The surface under the binder is a helical patch of a DUF1687 domain protein from Eurotiales, and the binder is a nanobody. Every structure and outcome here is a computed prediction, and none comes from an assay.

Target sequence: MVFRFPKSLDPITLFHSPALASSKRAHTILRQAAAVASETATEDQASDHLEHAKRQRGEFQLEVTTAPPTPDQLRNILDYVGGGVKPSDLVQGAKDAKDALELFKKDEGKFVRPVTVDWTHGKAVVGDNESEILKMVHQLDVD

Starting nanobody: DVQLQASGGGSVQAGGSLRLSCVASQNTIEDWVLGWYRQVPGSQRERVALILLSYTLLAGSVEGRFTISRDNAKNSIYLQMNNLKPEDSAVYYCRAKGDKAYWGQGTQVTVSS

Co-folded model of the target and the binder:
Amino acid sequence: MVFRFPKSLDPITLFHSPALASSKRAHTILRQAAAVASETATEDQASDHLEHAKRQRGEFQLEVTTAPPTPDQLRNILDYVGGGVKPSDLVQGAKDAKDALELFKKDEGKFVRPVTVDWTHGKAVVGDNESEILKMVHQLDVD
Amino acid sequence: DVQLQASGGGSVQAGGSLRLSCVASQNTIEDWVLGWYRQVPGSQRERVALILLSYTLLAGSVEGRFTISRDNAKNSIYLQMNNLKPEDSAVYYCRAKGDKAYWGQGTQVTVSS
């Protein structure tokens, strides 16, 4: 009678600060992306094989947290962001990745927000750039 | 409850331009996904354009000819339609989607050969 698809969606974490305008903007971008992905998944077009494939590419599980990352999570984030992002962009005052971890352990408040992380594909975006966040969650391929 | 008022439709010759406007009754739409849809009698309503914060998505049939924009200060959504074709003739509906979708009343666009 009622059928539920198992939802094995990729987890996306936003390390959020409600007090920061940039973090509120990143949160809005992610909510909008989730809404577009969800709309595609539930429209009448779901009976079309092509539309079904588009829907599967767009959905994700959004987690929004004000908690700091764990040290292991921060190590992964530093690795994910690649060479275009400096350690100081993630942890204030950091000279390199090792220094970033040491500074963070002493003062978690040095961790910069917002940071959006795709744990499944090992990707992270620092800041509130709409295009970069949308690329990470694959919304640029929707319709 | 958000009310949307669409306007700017009318009759135009092929190759002409129109600008549709949609005004929301409340400023709560600035976080929402906004869009334009159109419907020809006897067919399902089809998506024409969406706008997120500033990123836009256009239906392939209108890409390069239509531009969607938003002005949050005016609680407004716009659709600039250039190089109009007879197949663009339809009732155009604006939509604002937060948790729920809210629809405007529609505005008729008629493009003659």

Numbering runs sequentially along each chain, not by an antibody scheme. At the start, the nanobody's CDR1 lies against the target's Thr28, Arg31, Gln32 and Val36. CDR2 meets that same stretch and reaches the target's Glu130 and Leu134, while framework Tyr37 and CDR3 Arg95 engage the target's Glu39. Each round edits the incumbent, the best nanobody so far, and is judged against it.

What do p.Arg95Asn and p.Lys100Arg do in CDR3?

Result: Predicted binding is improved, and both edits are kept. Position 95 gives up its salt bridge to the target's Glu39, but the pose shifts and the binder's Arg47 and Lys97 pair with that carboxylate instead. Binder Leu50 gains target Val36, while Asp31 loses its salt bridge to target Arg31. Position 100 has no steady contact before or after. Two new partners for Glu39 may outweigh the losses.

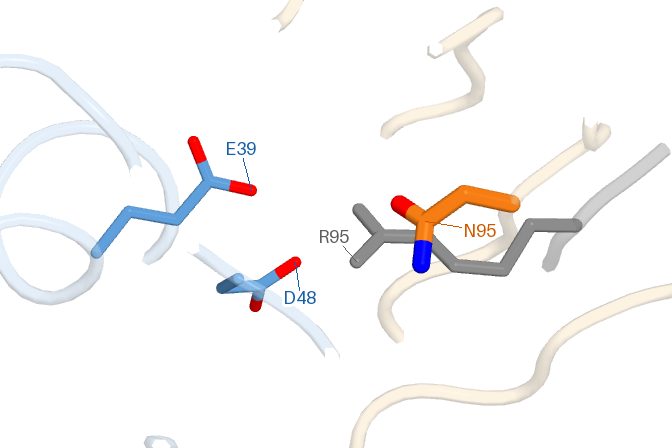
The site of p.Arg95Asn with target Glu39 and Asp48, the old side chain gray, the new one orange and target residues blue. Dashes in these pictures mark polar contacts in a single prediction; the text counts only contacts that most of the models share.

How about p.Asp31Ser and p.Val33Thr in CDR1, with p.Leu52Phe and p.Tyr55Phe in CDR2?

Result: The calculation strongly disfavors them, and the incumbent stays. No reliable pose emerges. All four original residues touch the target, between them covering Thr28, Gln32, Val36, Glu130 and Leu134, so no single edit can be blamed.

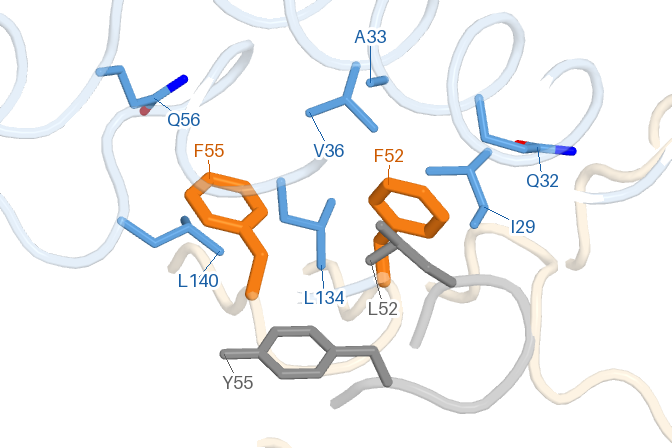
The edits p.Leu52Phe and p.Tyr55Phe with target Gln32, Val36 and Leu134.

What follows from p.Leu50Ile, p.Ser54Asn, p.Tyr55Thr and p.Lys97Asn?

Result: This nanobody is far less likely to bind, by the model, and is dropped. Its placement is uncertain. The edits disturb residues holding the target's Val36, Glu130, Leu134 and Glu39, perhaps too many footholds at once.

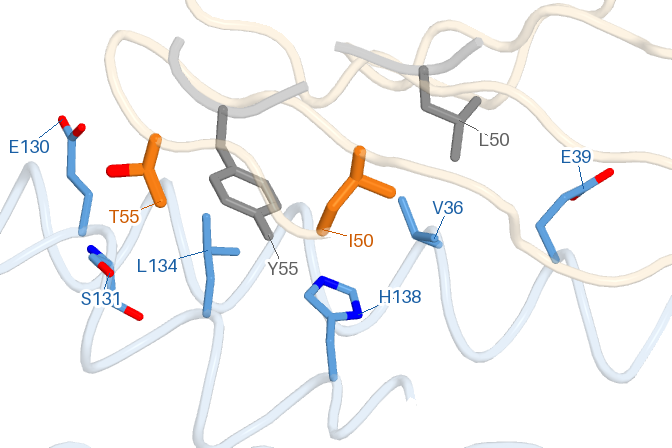
The edits p.Tyr55Thr and p.Leu50Ile with target Val36, Glu130 and Leu134.

And p.Val33Ala with p.Ser54Thr?

Result: The pair is expected to enhance affinity and joins the incumbent. Ala33 still rests on the target's Gln32 but lets go of Val36. Thr54, with a hydroxyl like serine's, keeps both hydrogen bonds to target Glu130. As the pose shifts, binder Trp32 gains a backbone hydrogen bond to target Gln32, and Lys97 reaches target Ala35. The smaller residue at 33 may let the loop settle differently, though neither edit is tested alone.

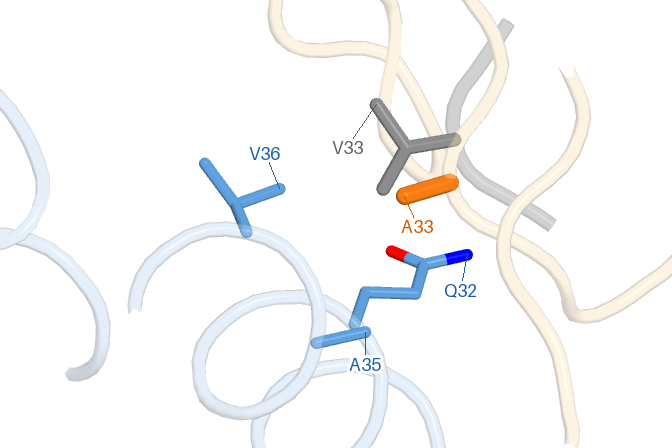
The edit p.Val33Ala with target Gln32, Ala35 and Val36.

What happens with p.Trp32Phe and p.Leu52Tyr?

Result: Predicted binding is greatly reduced, so neither is kept. Phe32 only grazes the target's Gln32, without the backbone hydrogen bond. Tyr52 trades target Leu134 for Val36 and His138, hydrogen bonding to the latter. The binder shifts, and its Asp31, Ala33 and Leu50 all lose packing, which the new contacts apparently cannot repay.

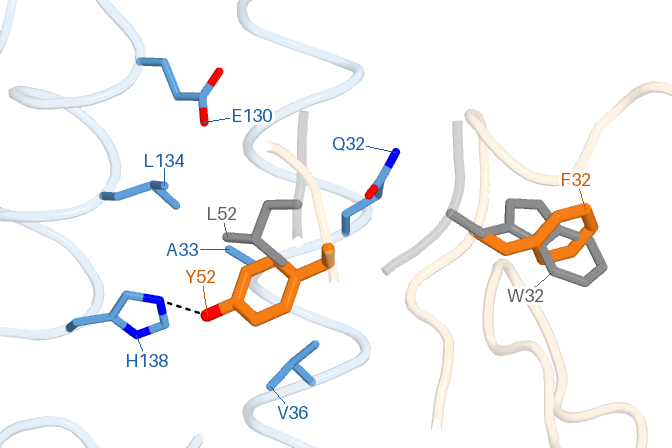
The edits p.Leu52Tyr and p.Trp32Phe with target Gln32, Val36, Leu134 and His138.

Where do p.Glu30Gly and p.Lys97Leu lead?

Result: Predicted binding is essentially unchanged, and the incumbent stands. Position 30 has no steady contact either way. Leu97 cannot form lysine's salt bridge with the target's Glu39, but it still lies against Ala35 and Glu39 and adds Val36. Hydrophobic contact may be making up for the lost charge pair.

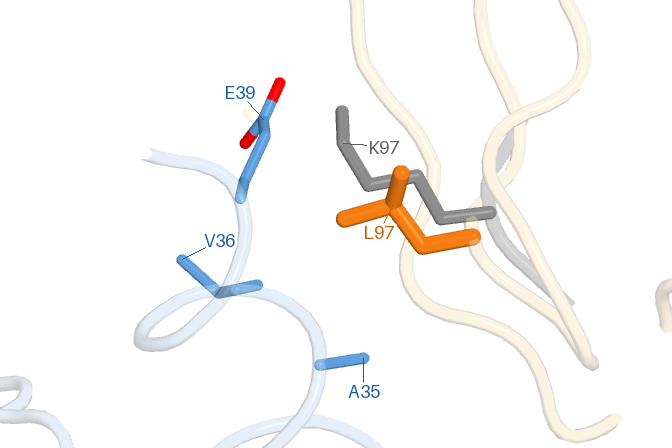
The edit p.Lys97Leu with target Ala35, Val36 and Glu39.

What of four CDR2 edits, p.Leu50Arg, p.Leu53Gly, p.Leu57Val and p.Leu58Ile?

Result: The set is predicted to be very harmful and is discarded. The model cannot place the binder with confidence. Glycine removes a side chain lying across the target's Arg25, Thr28, Ile29 and Gln32, and arginine puts a charge where leucine meets target Val36. These are likelier causes than positions 57 and 58, which have little or no contact.

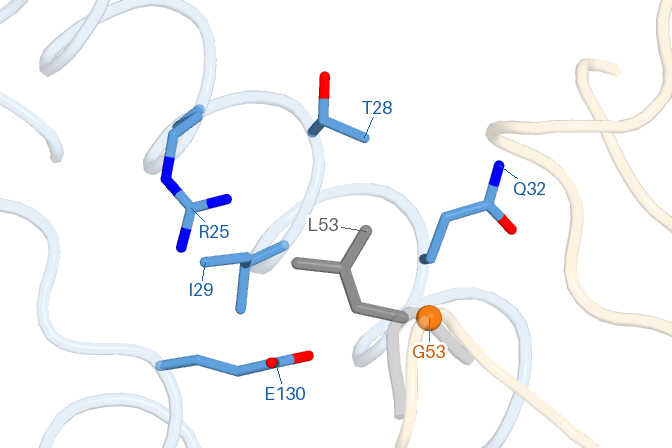
The edit p.Leu53Gly with target Arg25, Thr28, Ile29 and Gln32.

How does p.Leu52Tyr fare alongside p.Asn95Lys?

Result: The pair is expected to reduce affinity sharply and is set aside. In the incumbent, Leu52 sits against the target's Gln32 and Leu134, and Asn95 has no steady partner. The edited binder has no dependable pose, so contacts cannot explain the loss.

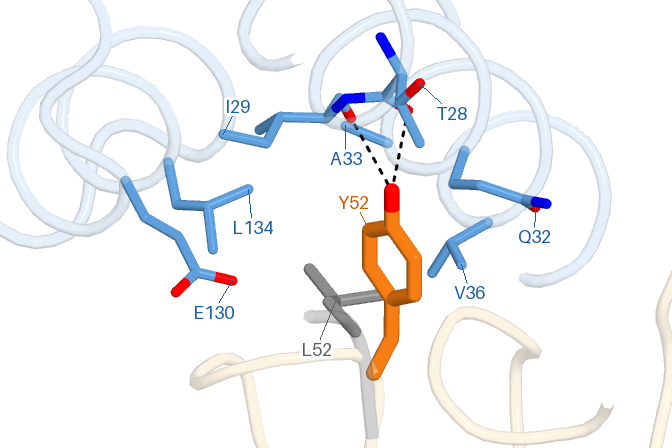
The edit p.Leu52Tyr with target Gln32, Val36 and Leu134.

And p.Asn95Lys alongside p.Leu58Tyr?

Result: The calculation disfavors this pair, leaving the incumbent in place. Lys95 forms a salt bridge to the target's Glu39, but binder Arg47 loses its own, and Tyr37 and Ala33 lose packing. Position 58 stays out of steady contact. The lysine seems to displace a partner of Glu39 rather than add one.

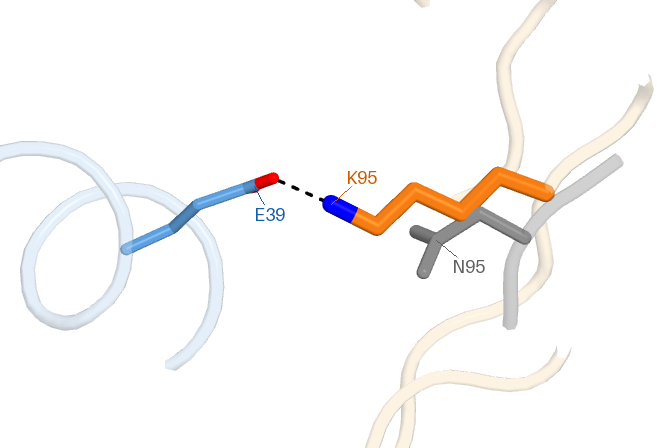
The edit p.Asn95Lys with target Glu39.

What comes of combining p.Trp32Phe and p.Leu53Gly?

Result: Predicted binding is reduced, and both are dropped. Phe32 again loses the backbone hydrogen bond to the target's Gln32. Gly53 keeps its own bond to Gln32 but loses all of leucine's packing. The pose shifts, and neither Gly53 nor Tyr55 keeps its backbone bond to target Glu130. Glycine may leave the loop too flexible to hold that arrangement.

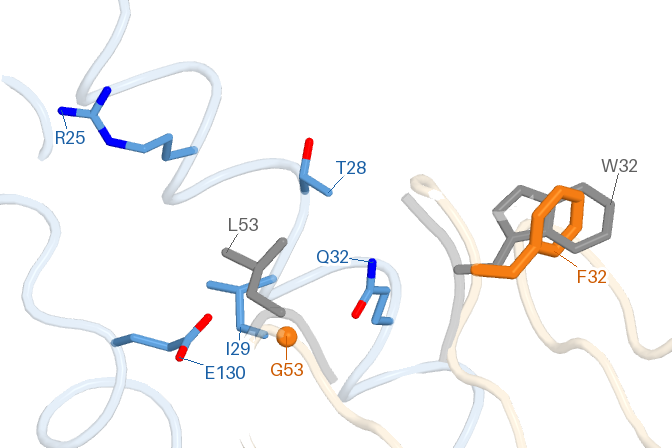
The edits p.Leu53Gly and p.Trp32Phe with target Arg25, Ile29, Gln32 and Glu130.

What about p.Leu52Tyr, p.Leu53Val, p.Leu57Glu and p.Ala101Ser together?

Result: The calculation favors this design, which becomes the incumbent. Tyr52 now spans the target's Gln32, Val36 and Leu134. Val53 gives up leucine's packing but keeps the backbone hydrogen bonds to target Gln32 and Glu130, and leans on Glu130. Glu57 and Ser101 make no steady contact, and binder Trp32 loses its backbone bond. Tyr52 appears in two losing designs beside Leu53, so a smaller neighbour may help it fit, though no variant isolates this.

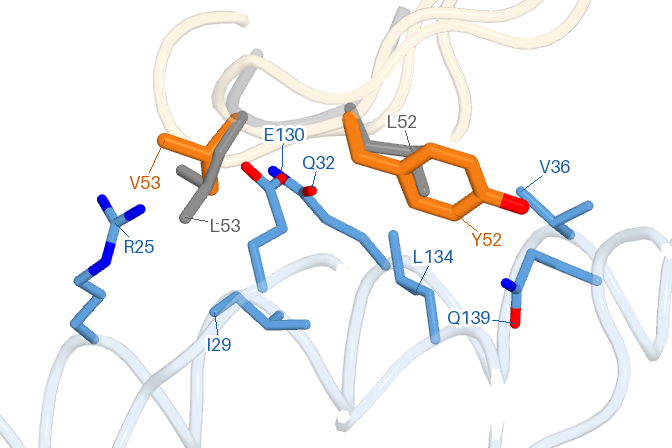
The edits p.Leu53Val and p.Leu52Tyr with target Gln32, Val36, Glu130 and Leu134.

What do p.Thr54Tyr and p.Tyr55Leu change?

Result: They are predicted to be harmful and are not kept. Tyr54 rests on the target's Arg25 and Glu130 and retains the backbone bond, but loses threonine's side-chain hydrogen bond to Glu130. Leu55 keeps the contacts tyrosine makes. The missing hydrogen bond is therefore a plausible cost.

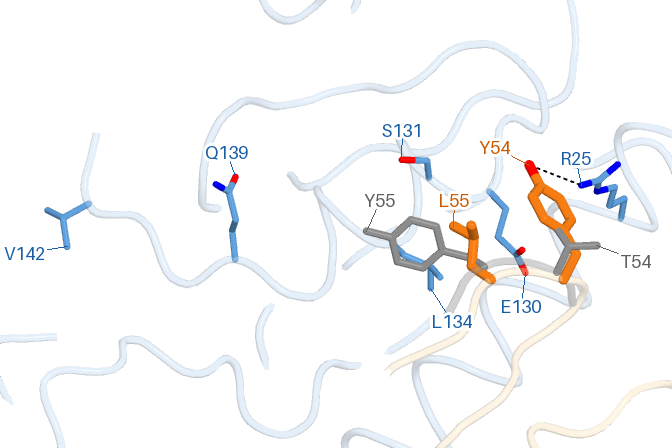
The edits p.Tyr55Leu and p.Thr54Tyr with target Arg25, Glu130, Ser131 and Leu134.

How does the interface take p.Tyr52Arg and p.Tyr55Trp?

Result: By the model, binding becomes much less likely, and the incumbent holds. No trustworthy pose is found. Both tyrosines lie against the target's Leu134, where a charge at 52 or a larger ring at 55 may fit poorly.

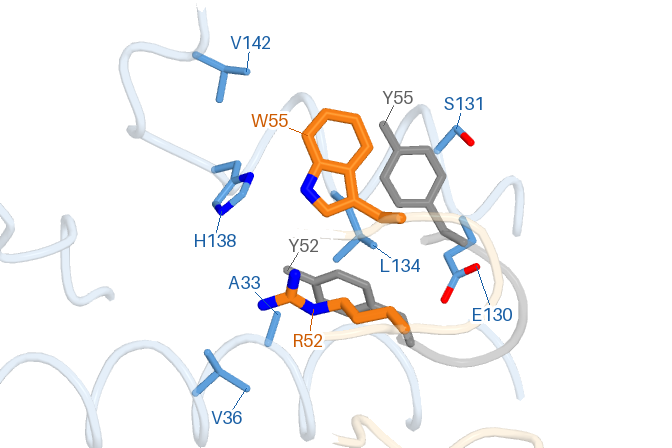
The edits p.Tyr52Arg and p.Tyr55Trp with target Val36, Glu130 and Leu134.

What is the effect of p.Trp32Phe, p.Thr54Ala, p.Glu57Asp and p.Lys97His?

Result: A large drop in affinity is expected, so the set is rejected. Phe32 gains a backbone bond to the target's Gln32 as Asp31 loses one, and Asp57 has no steady contact. Ala54 has no hydroxyl for target Glu130. His97 keeps only target Val36, and binder Tyr37 and Arg47 also lose their bonds to Glu39. Weakening the hold on both target glutamates probably explains the fall.

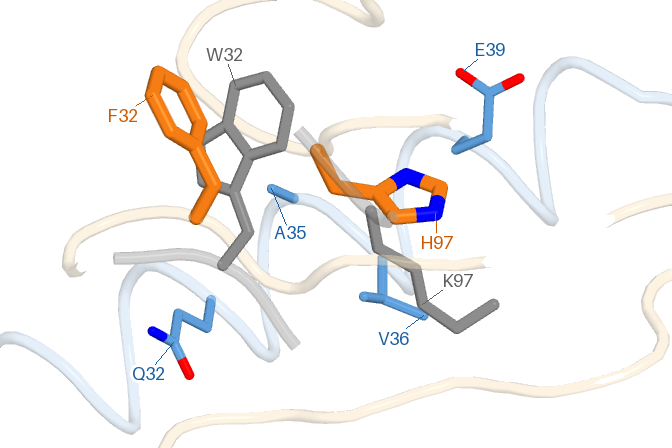
The edits p.Lys97His and p.Trp32Phe with target Gln32, Ala35, Val36 and Glu39.

And p.Tyr52Leu, p.Val53Gly, p.Asn95Arg and p.Lys97Leu?

Result: Predicted binding is severely reduced, and none is carried forward. The pose is unresolved. Leu52, Arg95 and Leu97 each occur in earlier designs that dock, whereas every design with Gly53 loses. That makes glycine a suspect, though it is never tried alone.

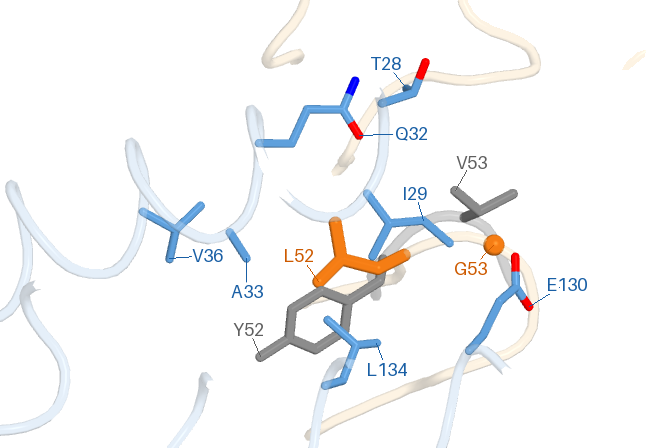
The edits p.Tyr52Leu and p.Val53Gly with target Gln32, Val36, Glu130 and Leu134.

What do p.Asp31Tyr and p.Lys97Tyr bring?

Result: The model makes this binder less likely to bind, and the incumbent remains. Tyr31 keeps the backbone bond to the target's Gln32. Tyr97 lies on target Gln32 and Ala35, with no salt bridge to Glu39, and in the shifted pose binder Tyr37 and Arg47 lose their bonds to it too. With Leu97 in the sixth round those two bonds survive, which may explain the difference.

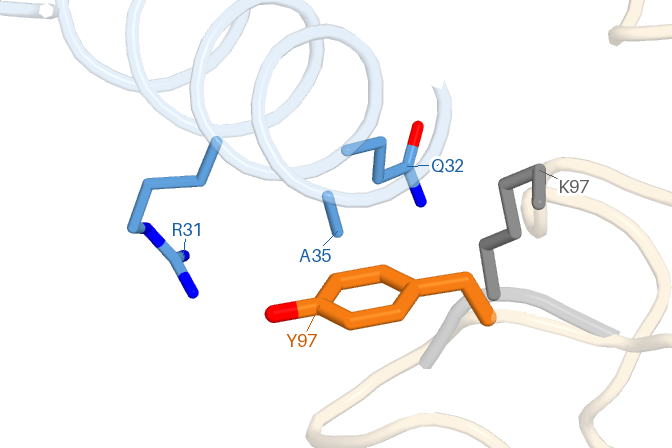
The edit p.Lys97Tyr with target Arg31, Gln32 and Ala35, the old binder laid onto the new pose.

How do p.Ala33Gly and p.Tyr55Asp fare?

Result: They are strongly disfavored by the calculation and are dropped. Gly33 merely brushes the target's Thr28 and Gln32. Asp55 keeps its backbone bond to target Glu130 but brings a negative charge close to that carboxylate. The pose shifts, and binder Asp31 and Val53 lose their bonds to target Gln32. Repulsion and lost packing may both contribute.

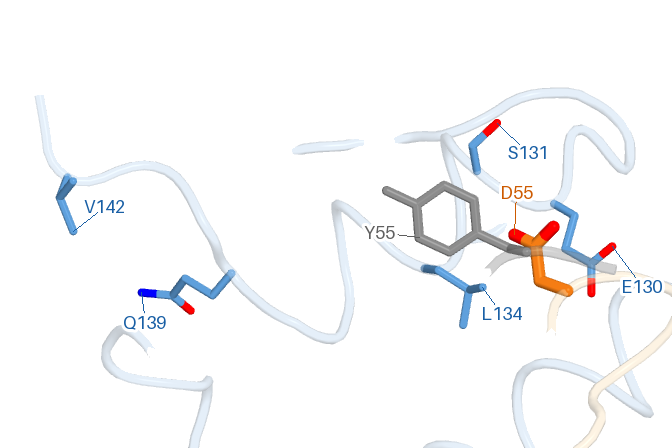
The edit p.Tyr55Asp with target Glu130, Ser131 and Leu134.

The best design overall is the incumbent from round eleven, combining the edits of rounds one, four and eleven. Its predicted binding is greatly improved over the start, and its interface is modelled with confidence.

Final nanobody: DVQLQASGGGSVQAGGSLRLSCVASQNTIEDWALGWYRQVPGSQRERVALIYVTYTELAGSVEGRFTISRDNAKNSIYLQMNNLKPEDSAVYYCNAKGDRSYWGQGTQVTVSS

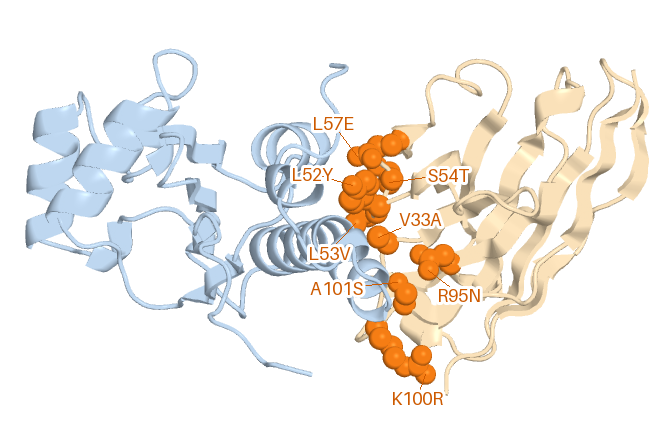
The whole final complex, with the target pale blue, the binder pale orange and the side chains that differ from the start as orange spheres.

What, then, does this target want? The predictions favor a CDR2 that holds the target's Glu130 through the backbone of positions 53 to 55, with a small hydroxyl side chain such as threonine at 54. They favor uncharged, hydrophobic or aromatic cover for the target's Val36 and Leu134, supplied by Leu50, Tyr52 and Tyr55, with a compact valine at 53 beside Tyr52. The target's Gln32 takes backbone bonds from binder positions 31 and 53 and packing from a small Ala33. Its Glu39 is best met by the binder's Tyr37, Arg47 and Lys97, although leucine at 97 is tolerated in one setting.

The predictions argue against glycine at 53, an acid at 55, losing the small hydroxyl side chain at 54, a further positive charge at 95, and edits that pull Tyr37 and Arg47 away from the target's Glu39. Phenylalanine at 32 also appears only in losing designs. Because every round combines edits, these preferences are inferences from patterns across the designs.